Mutational analysis of a minibinder against a DUF1330 domain-containing protein

The target was a DUF1330 domain-containing protein from Bacteroidota.

Target sequence: MAITLMVSIKVEDFAKWKAAFDAAASMREKMGIKILGIFQEVVDERSVSLISEYPSLEVAKAILASPEWEAAQQKAGVIGGFQVTYFNKVQ

Starting binder sequence: SELVVSEVPVNFEEVLAIAKEALRRLKRAGDSDAARAALRLFRQYQQSDPEERKIFGRILKEIYQIARAEQ

Folding the sequences together gives this model.
């Protein structure tokens, strides 16, 4: 019952955000998070979408509710547009 | 019964109690994937330095609170 998340954000600078994202890879692995894809909007490179797999809906809710997660977004330069959608994988 | 939980649970006895209660509730609800994930997170807590323990302890607290609210 792994859960798929689509997260869409606006970042102040893509390179800054990507560096912070890459630096968190060990912590994501410890939390059981798998990155399935990272996408930039075709015109605005600061509009970023991620497709990820989390171990369960409960774990995803707990992580996204944590102050540490929110602080990491702000530190990475996420400036808005935050949208999260939870999906069941059908295929 | 409900646990009294610190704002940031880092003490081993407290985090163990949180993890046990979260697992009990998740297994009772039939959510084996969430229970397995909670157990993995507790193992990560045990292997973590003091700074990472804060992160895992807080995540385990949130899982417990979600599991409690769903019962």
């Amino acid at each position: 019952m792994a859960i798929t998340l689509m997260v869409s954000i606006k970042v102040e600078d893509f390179a800054k955000w990507k560096a912070a994202f890459d630096a968190a890879a060990s912590m994501r692995e410890k939390m059981g998070i798998k990155i399935l894809g990272i996408f930039q909007e075709v015109v605005d490179e600061r509009s970023v979408s991620l497709i990820s797999e989390y171990p369960s809906l409960e774990v995803a809710k707990a992580i996204l509710a944590s102050p540490e997660w929110e602080a990491a977004q702000q530190k990475a330069g996420v400036i808005g547009g935050f949208q999260v959608t939870y999906f069941n994988k059908v295929q | 019964s409900e646990l009294v939980v610190s704002e940031v649970p880092v003490n081993f006895e407290e985090v163990l109690a949180i993890a046990k209660e979260a697992l009990r509730r998740l297994k009772r609800a039939g959510d084996s994937d969430a229970a397995r994930a909670a157990l993995r997170l507790f193992r990560q807590y045990q292997q973590s330095d003091p700074e990472e323990r804060k992160i895992f302890g807080r995540i385990l607290k949130e899982i417990y609170q979600i599991a409690r609210a769903e019962q």

All structures and effects described here were predicted by computation, and none was measured.

Grafting Ile63→Leu + Glu70→Gln onto the starting binder, the first baseline, improved its predicted grip on the target. Both positions lay in the binder's third helix. Ile63 had only grazed target Glu58, Val59 and Ala62, whereas leucine, which branches one carbon farther from the backbone, packed against Glu58 and Val59. Binder Glu70 had held a negative charge near target Glu58, and the neutral glutamine replaced this likely repulsion with a hydrogen bond. Elsewhere, binder Ile55 gained contact with target Met27 and binder Ile66 with target Glu58, while binder Leu41 eased away from target Met31. Either mutation could have supplied the gain, and both entered the baseline.

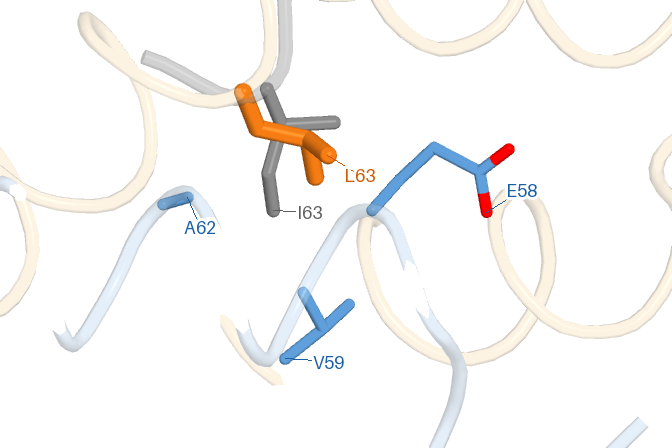
Binder Ile63→Leu is shown beside target Glu58, Val59 and Ala62, with the old side chain gray, the new one orange and the target residues blue. Throughout, dashed lines are the polar contacts of just the one model drawn; the text follows the consensus of the predictions, so the two can differ.

Ala34→Ser + Leu63→Glu deserved a look because it severely impaired predicted binding. Ala34, in the binder's second helix, had rested against target Glu58, and Leu63 against target Glu58 and Val59. The variant could not be placed reliably on the target. A plausible cause was that glutamate removed nonpolar packing and brought a like charge toward Glu58, although the serine may also have contributed. The baseline was kept.

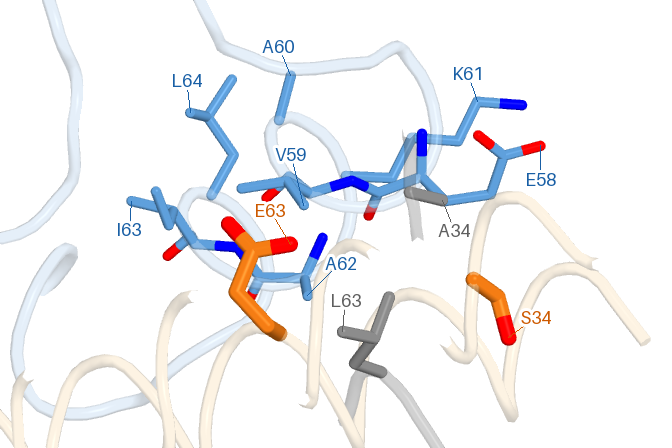
Leu63→Glu + Ala34→Ser is laid onto the earlier design's pose, beside target residues Glu58 through Leu64.

Variant Asp33→Glu + Arg40→Ile behaved in the prediction as a compromised binder and was discarded. In the second helix, Asp33 had lain against target Met1 and hydrogen-bonded to its backbone, while Arg40 had bonded to the backbone of target Glu29. No dependable pose emerged for the variant. Isoleucine cannot donate a side-chain hydrogen bond, and the extra carbon of glutamate may have misplaced the other bonding group.

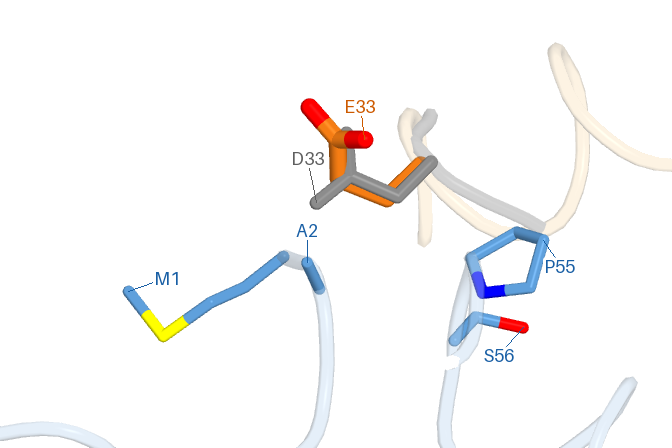
Asp33→Glu is shown with target Met1, Ala2, Pro55 and Ser56.

Leu41→Tyr left the modelled hold on the target about as it was. This second-helix leucine had made only glancing contact with target Met31. Tyrosine packed against target Met31 and Val59 and hydrogen-bonded to the Met31 backbone, and binder Leu63 gained contact with target Ala62. The added contacts did not explain the lack of improvement, and leucine stayed in the baseline.

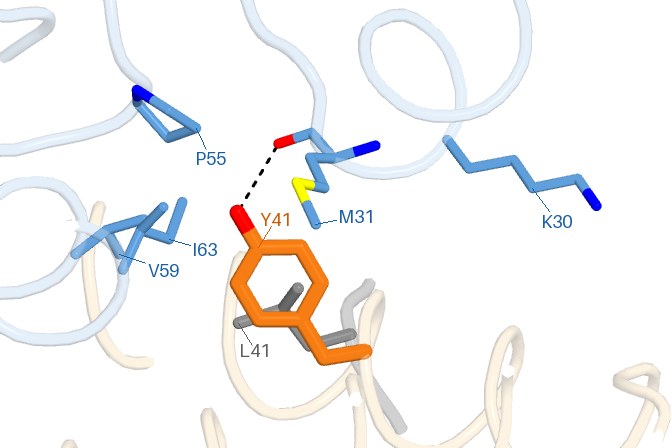
Leu41→Tyr is shown with target Lys30, Met31, Pro55, Val59 and Ile63.

The expected effect of Glu52→Phe + Ile66→Phe on affinity was strongly detrimental. In the third helix, Glu52 had packed against target Met27 and formed a salt bridge with target Lys30, while Ile66 had lain across target Glu58, Lys61 and Ala62. The variant's binding mode was uncertain, but phenylalanine could not preserve the salt bridge, and a rigid ring may have been too bulky at position 66. Neither mutation was retained.

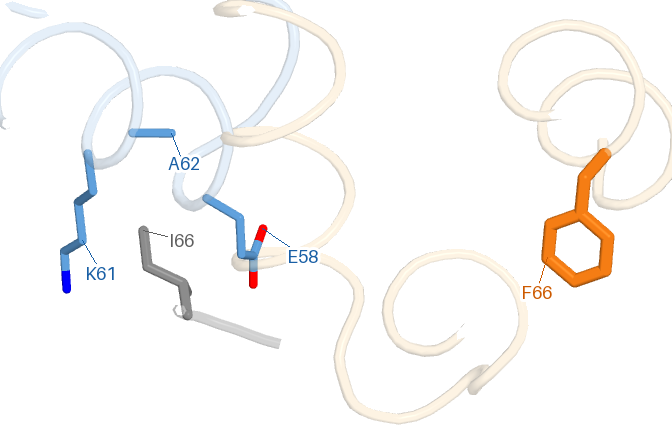
Ile66→Phe is superimposed on the earlier design's pose, next to target Glu58, Lys61 and Ala62.

Introducing Asp31→Phe + Ile66→Arg into the baseline loosened its computed grip. Asp31, in a binder loop, had placed a like charge near target Glu58, and phenylalanine packed against that residue instead. Arg66, however, kept only target Lys61 among the isoleucine's partners, losing Glu58 and Ala62. Binder Gln70 also lost its hydrogen bond to Glu58, although binder Leu63 gained contact with Ala62. The losses along the third helix may have outweighed any relief in the loop, and the pair was dropped.

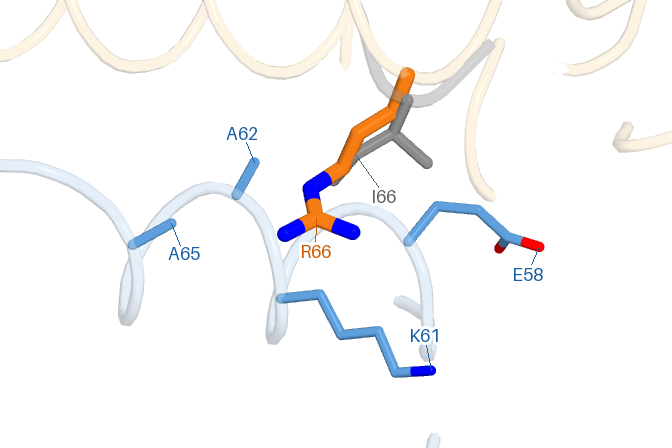
Ile66→Arg is shown with target Glu58, Lys61, Ala62 and Ala65.

Arg40→Trp + Leu63→Ile was of interest because it weakened predicted binding. It removed the arginine that bonded to the backbone of target Glu29 and restored the isoleucine that had earlier only skimmed target Glu58 and Val59. Either change could have been costly, but without a trustworthy pose the new contacts were unknown. The baseline stood.

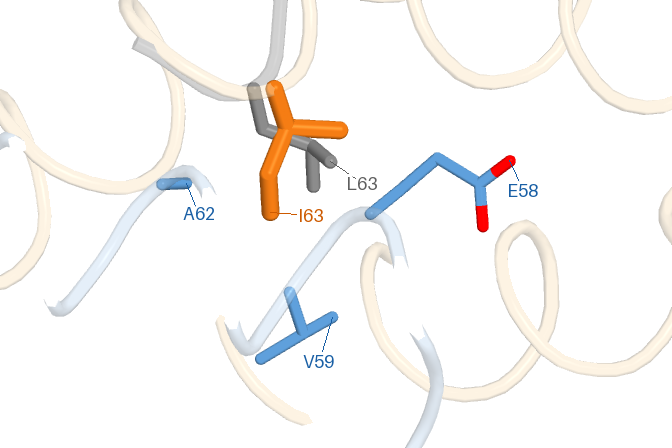
Leu63→Ile is shown with target Glu58, Val59 and Ala62.

Variant Arg40→Tyr + Gln44→Glu was modelled as a poorer binder and was set aside. These residues, a turn apart on the second helix, had met the backbone of target Glu29 and packed against target Lys30, respectively. The variant's position on the target was unresolved. Every replacement of Arg40 had now accompanied a loss, suggesting that its long, flexible hydrogen-bond donor suited the exposed target backbone, although it had never been changed alone.

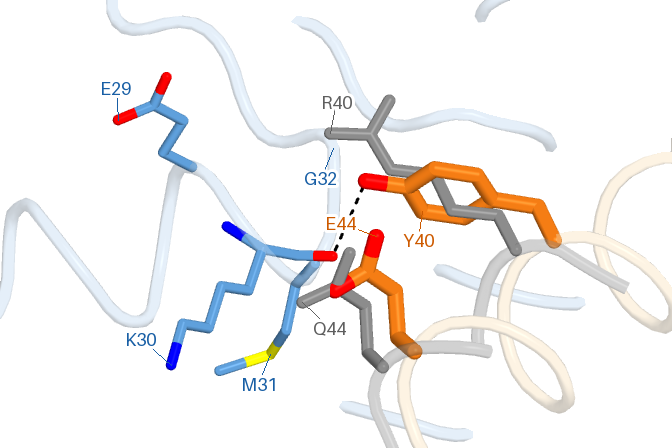
Arg40→Tyr + Gln44→Glu is shown with target Glu29, Lys30, Met31 and Gly32.

Leu41→Lys + Ile55→Asn left the predicted hold far looser than that of the baseline. Leu41 had sat at the edge of target Met31, and Ile55, in the third helix, had packed against target Met27 and Glu68. No reliable complex was obtained. Both mutations put polar groups where nonpolar side chains had faced methionines, which probably meant shedding water without compensating bonds. Neither was carried forward.

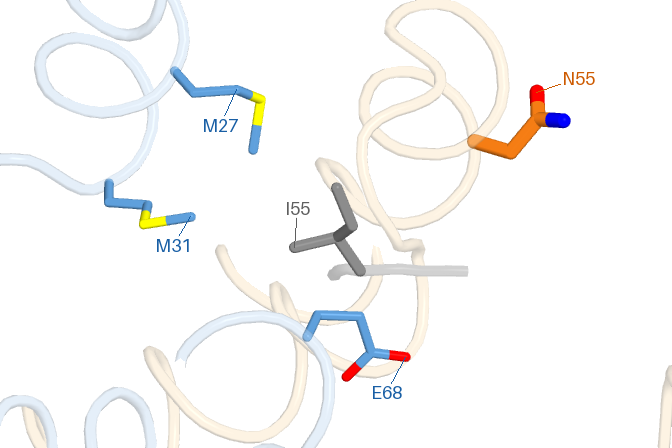
Ile55→Asn is laid onto the earlier design's pose, near target Met27, Met31 and Glu68.

The computed effect of Asp31→Asn on affinity was strongly beneficial. The loop aspartate had held its negative charge close to target Glu58. Asparagine, nearly the same size but neutral and able to donate a hydrogen bond, bonded to that glutamate instead. Because this mutation was made alone, the gain could be assigned to it, most likely through the exchange of a repulsion for an attraction. Asn31 joined Leu63 and Gln70 in the baseline.

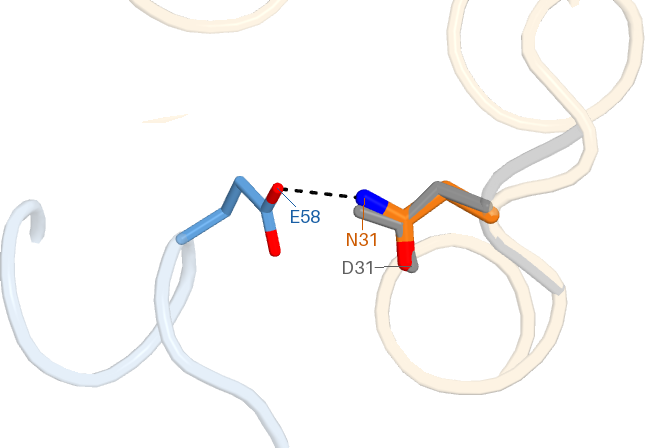
Asp31→Asn is shown with target Glu58.

Grafting Ile59→Val + Leu63→Thr onto this baseline greatly loosened its predicted grip. Binder Ile59, in the third helix, had packed against target Met31 and Ile63, and binder Leu63 against target Glu58 and Val59. The variant found no convincing pose. Shortening side chains on successive turns, and making one of them polar, may have removed too much hydrophobic packing. The separate costs could not be judged, and the pair was rejected.

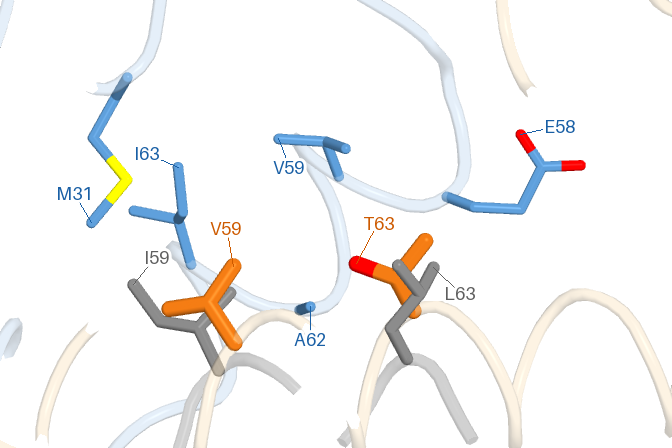
Binder Leu63→Thr + Ile59→Val is shown with target Met31, Glu58, Val59, Ala62 and Ile63.

Leu41→Tyr, now in the presence of Asn31, merited another look because it scarcely moved predicted binding. Where leucine had brushed target Met31 and Val59, tyrosine again packed against both and bonded to the Met31 backbone. Binder Leu63 gained contact with target Ala62, while binder Ala34 lost its packing against target Glu58. The gains and loss may have balanced, and the baseline was unchanged.

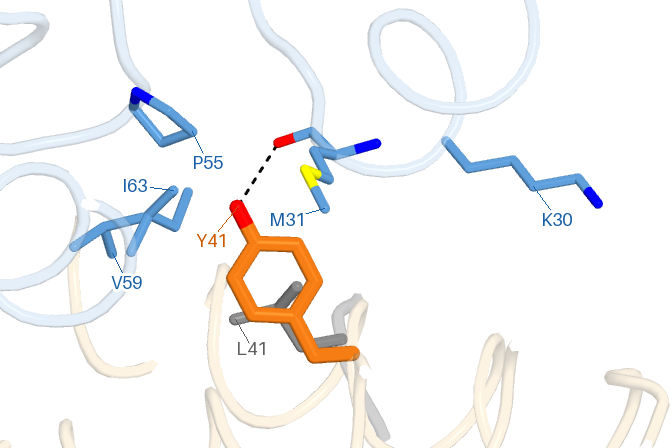
Leu41→Tyr is shown among target Lys30, Met31, Pro55, Val59 and Ile63.

Variant Gln44→Ile + Lys54→Leu behaved as a weaker binder in the calculation. Isoleucine lay against target Lys30 as glutamine had, and position 54, in the third helix, stayed in marginal contact with target Glu68. The contacts therefore offered no clear explanation, although removing a positive charge near Glu68 and a polar group near Lys30 could have been unfavorable. Both original residues were kept.

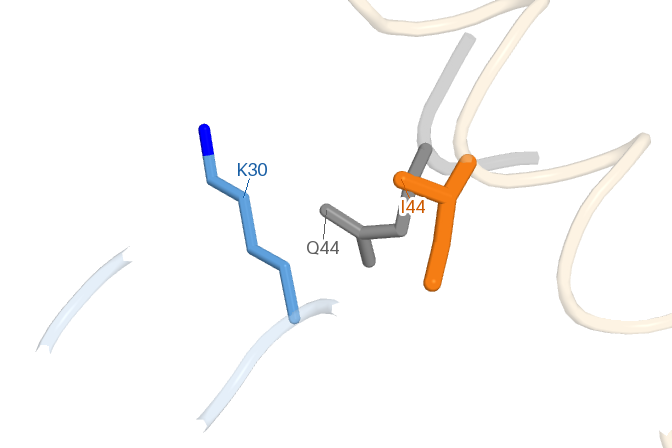
Gln44→Ile is shown with target Lys30.

Ile55→Phe + Glu62→Gly left the binder with a looser expected hold. Phenylalanine kept the contacts with target Met27 and Glu68 and also reached target Met31, but binder Ile59 lost Met31 and met target Ala62 instead. Binder Glu62 had packed against target Ala62 and Ala65, whereas glycine hardly reached Ala62, and binder Ile66 lost that partner too. Glycine may also have destabilized the third helix by making its backbone more flexible. The variant was not adopted.

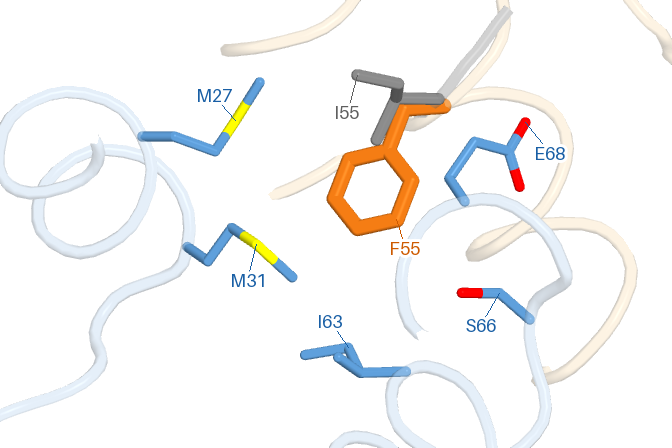
Ile55→Phe is shown with target Met27, Met31, Ile63, Ser66 and Glu68.

For Arg58→Thr + Ile59→Val, the predicted effect on affinity was beneficial. In the third helix, Arg58 had stretched along target Ser66, Pro67 and Glu68, forming a salt bridge with the last. Threonine still packed against Pro67 and Glu68 and made a hydrogen bond in place of the bridge. The new valine kept contact with target Ile63 but gave up target Met31. These reduced contacts did not readily explain the gain, though a short threonine may cost less to immobilize than an arginine. Both mutations entered the baseline. The acceptance of valine here suggested that Thr63, or its pairing with valine, had caused the earlier large loss.

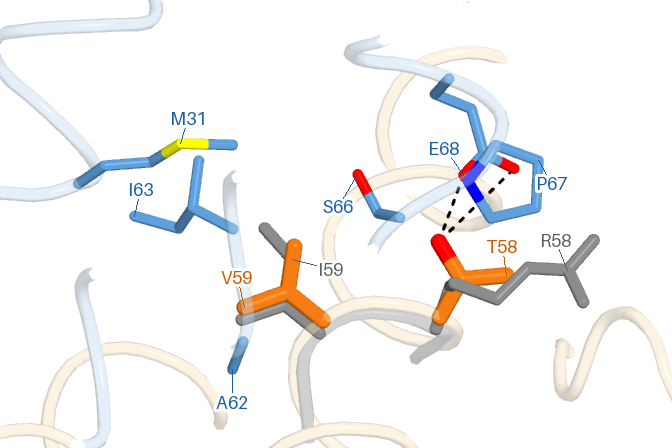
Arg58→Thr + Ile59→Val is shown with target Met31, Ala62, Ile63, Ser66, Pro67 and Glu68.

Adding Glu62→Ile + Leu63→Asn to the baseline sharply weakened its modelled grip. Isoleucine retained the contacts with target Ala62 and Ala65 and added Ser66, but asparagine only grazed target Glu58 and Val59, against which leucine had packed. Binder Ile55 lost target Met27. New contacts from binder Ala37, Leu41 and Val59 to target Pro55, Val59 and Ala62, respectively, evidently did not compensate. As with glutamate and threonine, a polar residue at binder position 63 was the likelier cause, and the pair was discarded.

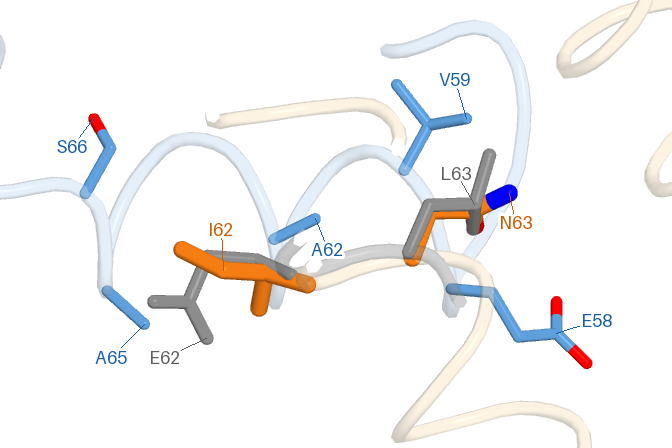
Glu62→Ile + Leu63→Asn is shown with target Glu58, Val59, Ala62, Ala65 and Ser66.

Leu41→Tyr + Gln44→Glu deserved a look because it improved predicted binding. Tyrosine again replaced a slight contact with packing against target Met31 and Val59 and a hydrogen bond to the Met31 backbone. Binder Leu63 gained target Ala62, and binder Ala34 drew back from target Glu58. Glu44 packed against target Lys30 as glutamine had, and their opposite charges may have helped, although no salt bridge appeared. Tyrosine alone had been neutral, but on earlier baselines, so the gain could not be assigned to glutamate alone. Both mutations were carried forward.

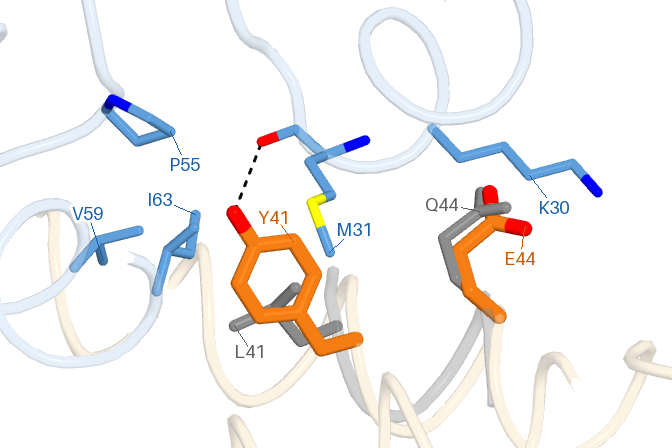
Leu41→Tyr + Gln44→Glu is shown with target Lys30, Met31, Pro55, Val59 and Ile63.

Variant Gln47→Lys + Ile55→Phe was predicted to be a compromised binder. Position 47, in the second helix, made no persistent target contact with either side chain. Phenylalanine added target Met31 and Ile63 to the isoleucine's partners, Met27 and Glu68, but the neighboring binder Phe56 lost its contact with Met31. The larger ring may have competed for surface that was already covered, though an effect of the added charge could not be excluded. The baseline was retained.

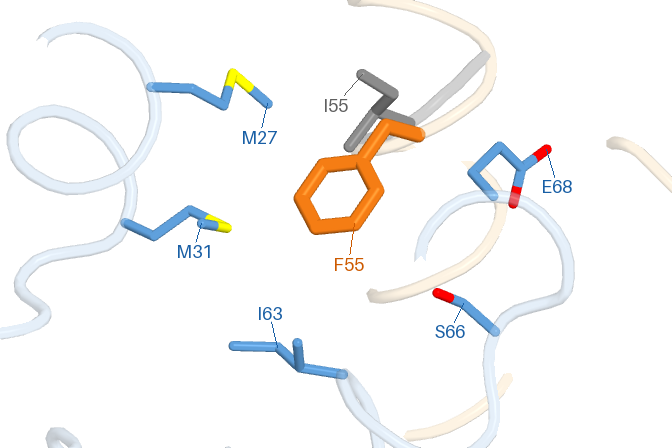
Ile55→Phe is shown beside target Met27, Met31, Ile63, Ser66 and Glu68.

Ala34→Gly + Ile55→Phe left the computed hold much looser. Ala34 had lightly touched target Ser56, Glu58 and Val59, and glycine kept only a faint contact with Ser56. Phenylalanine again extended to target Met31 and Ile63, while binder Phe56 lost target Lys30 and binder Leu63 lost target Ala62. The loss exceeded that of the preceding variant, which shared Phe55, suggesting that glycine weakened the second helix or its fit to the target. Neither mutation was kept.

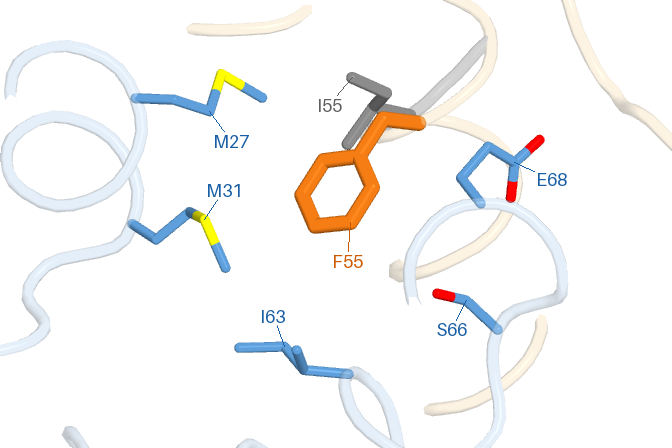
Ile55→Phe is shown among target Met27, Met31, Ile63, Ser66 and Glu68.

The best design overall carried Asp31→Asn + Leu41→Tyr + Gln44→Glu + Arg58→Thr + Ile59→Val + Ile63→Leu + Glu70→Gln. It was predicted to bind far better than the starting design, and its interface was modelled with confidence.

Final binder sequence: SELVVSEVPVNFEEVLAIAKEALRRLKRAGNSDAARAALRYFREYQQSDPEERKIFGTVLKELYQIARAQQ

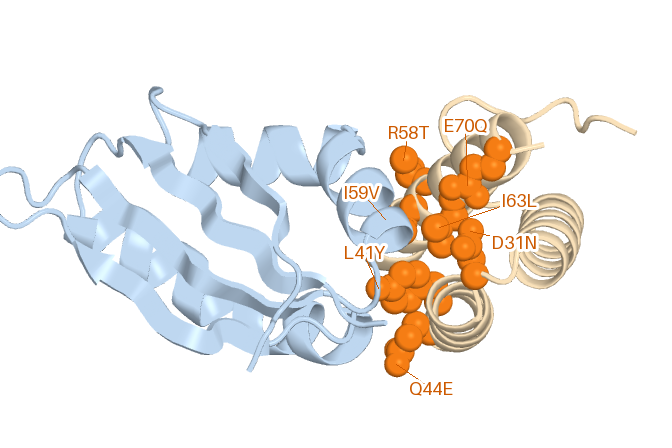
The whole final complex is shown with the target pale blue, the binder pale orange and the side chains that differ from the start as orange spheres.

Taken together, the predictions favored neutral hydrogen-bond donors in place of acids around target Glu58. Asparagine at binder position 31 gave the clearest evidence, and glutamine at 70 fitted the same pattern. The nonpolar center of the site, formed by target Met27, Met31, Val59, Ala62 and Ile63, was best served by binder Ile55, Phe56, Leu63 and Ile66, with valine or isoleucine at 59. Tyrosine at 41 added packing and a backbone hydrogen bond, but accompanied a gain only together with Glu44. Around this center, the favored binder kept Asp33 and Arg40 bonded to the target backbone, Glu44 and Glu52 beside target Lys30, Thr58 bonded to target Glu68, and Glu62 against target Ala62 and Ala65.

The features to avoid were inferred mostly from paired mutations and were therefore less certain. The predictions disfavored polar residues at binder position 63 most consistently, along with replacement of Arg40, loss of the Glu52 salt bridge, phenylalanine or asparagine at 55, phenylalanine or arginine at 66, and glycine within either contacting helix. On this target, they rewarded compatible charges and well-fitted, moderately sized side chains more reliably than added bulk.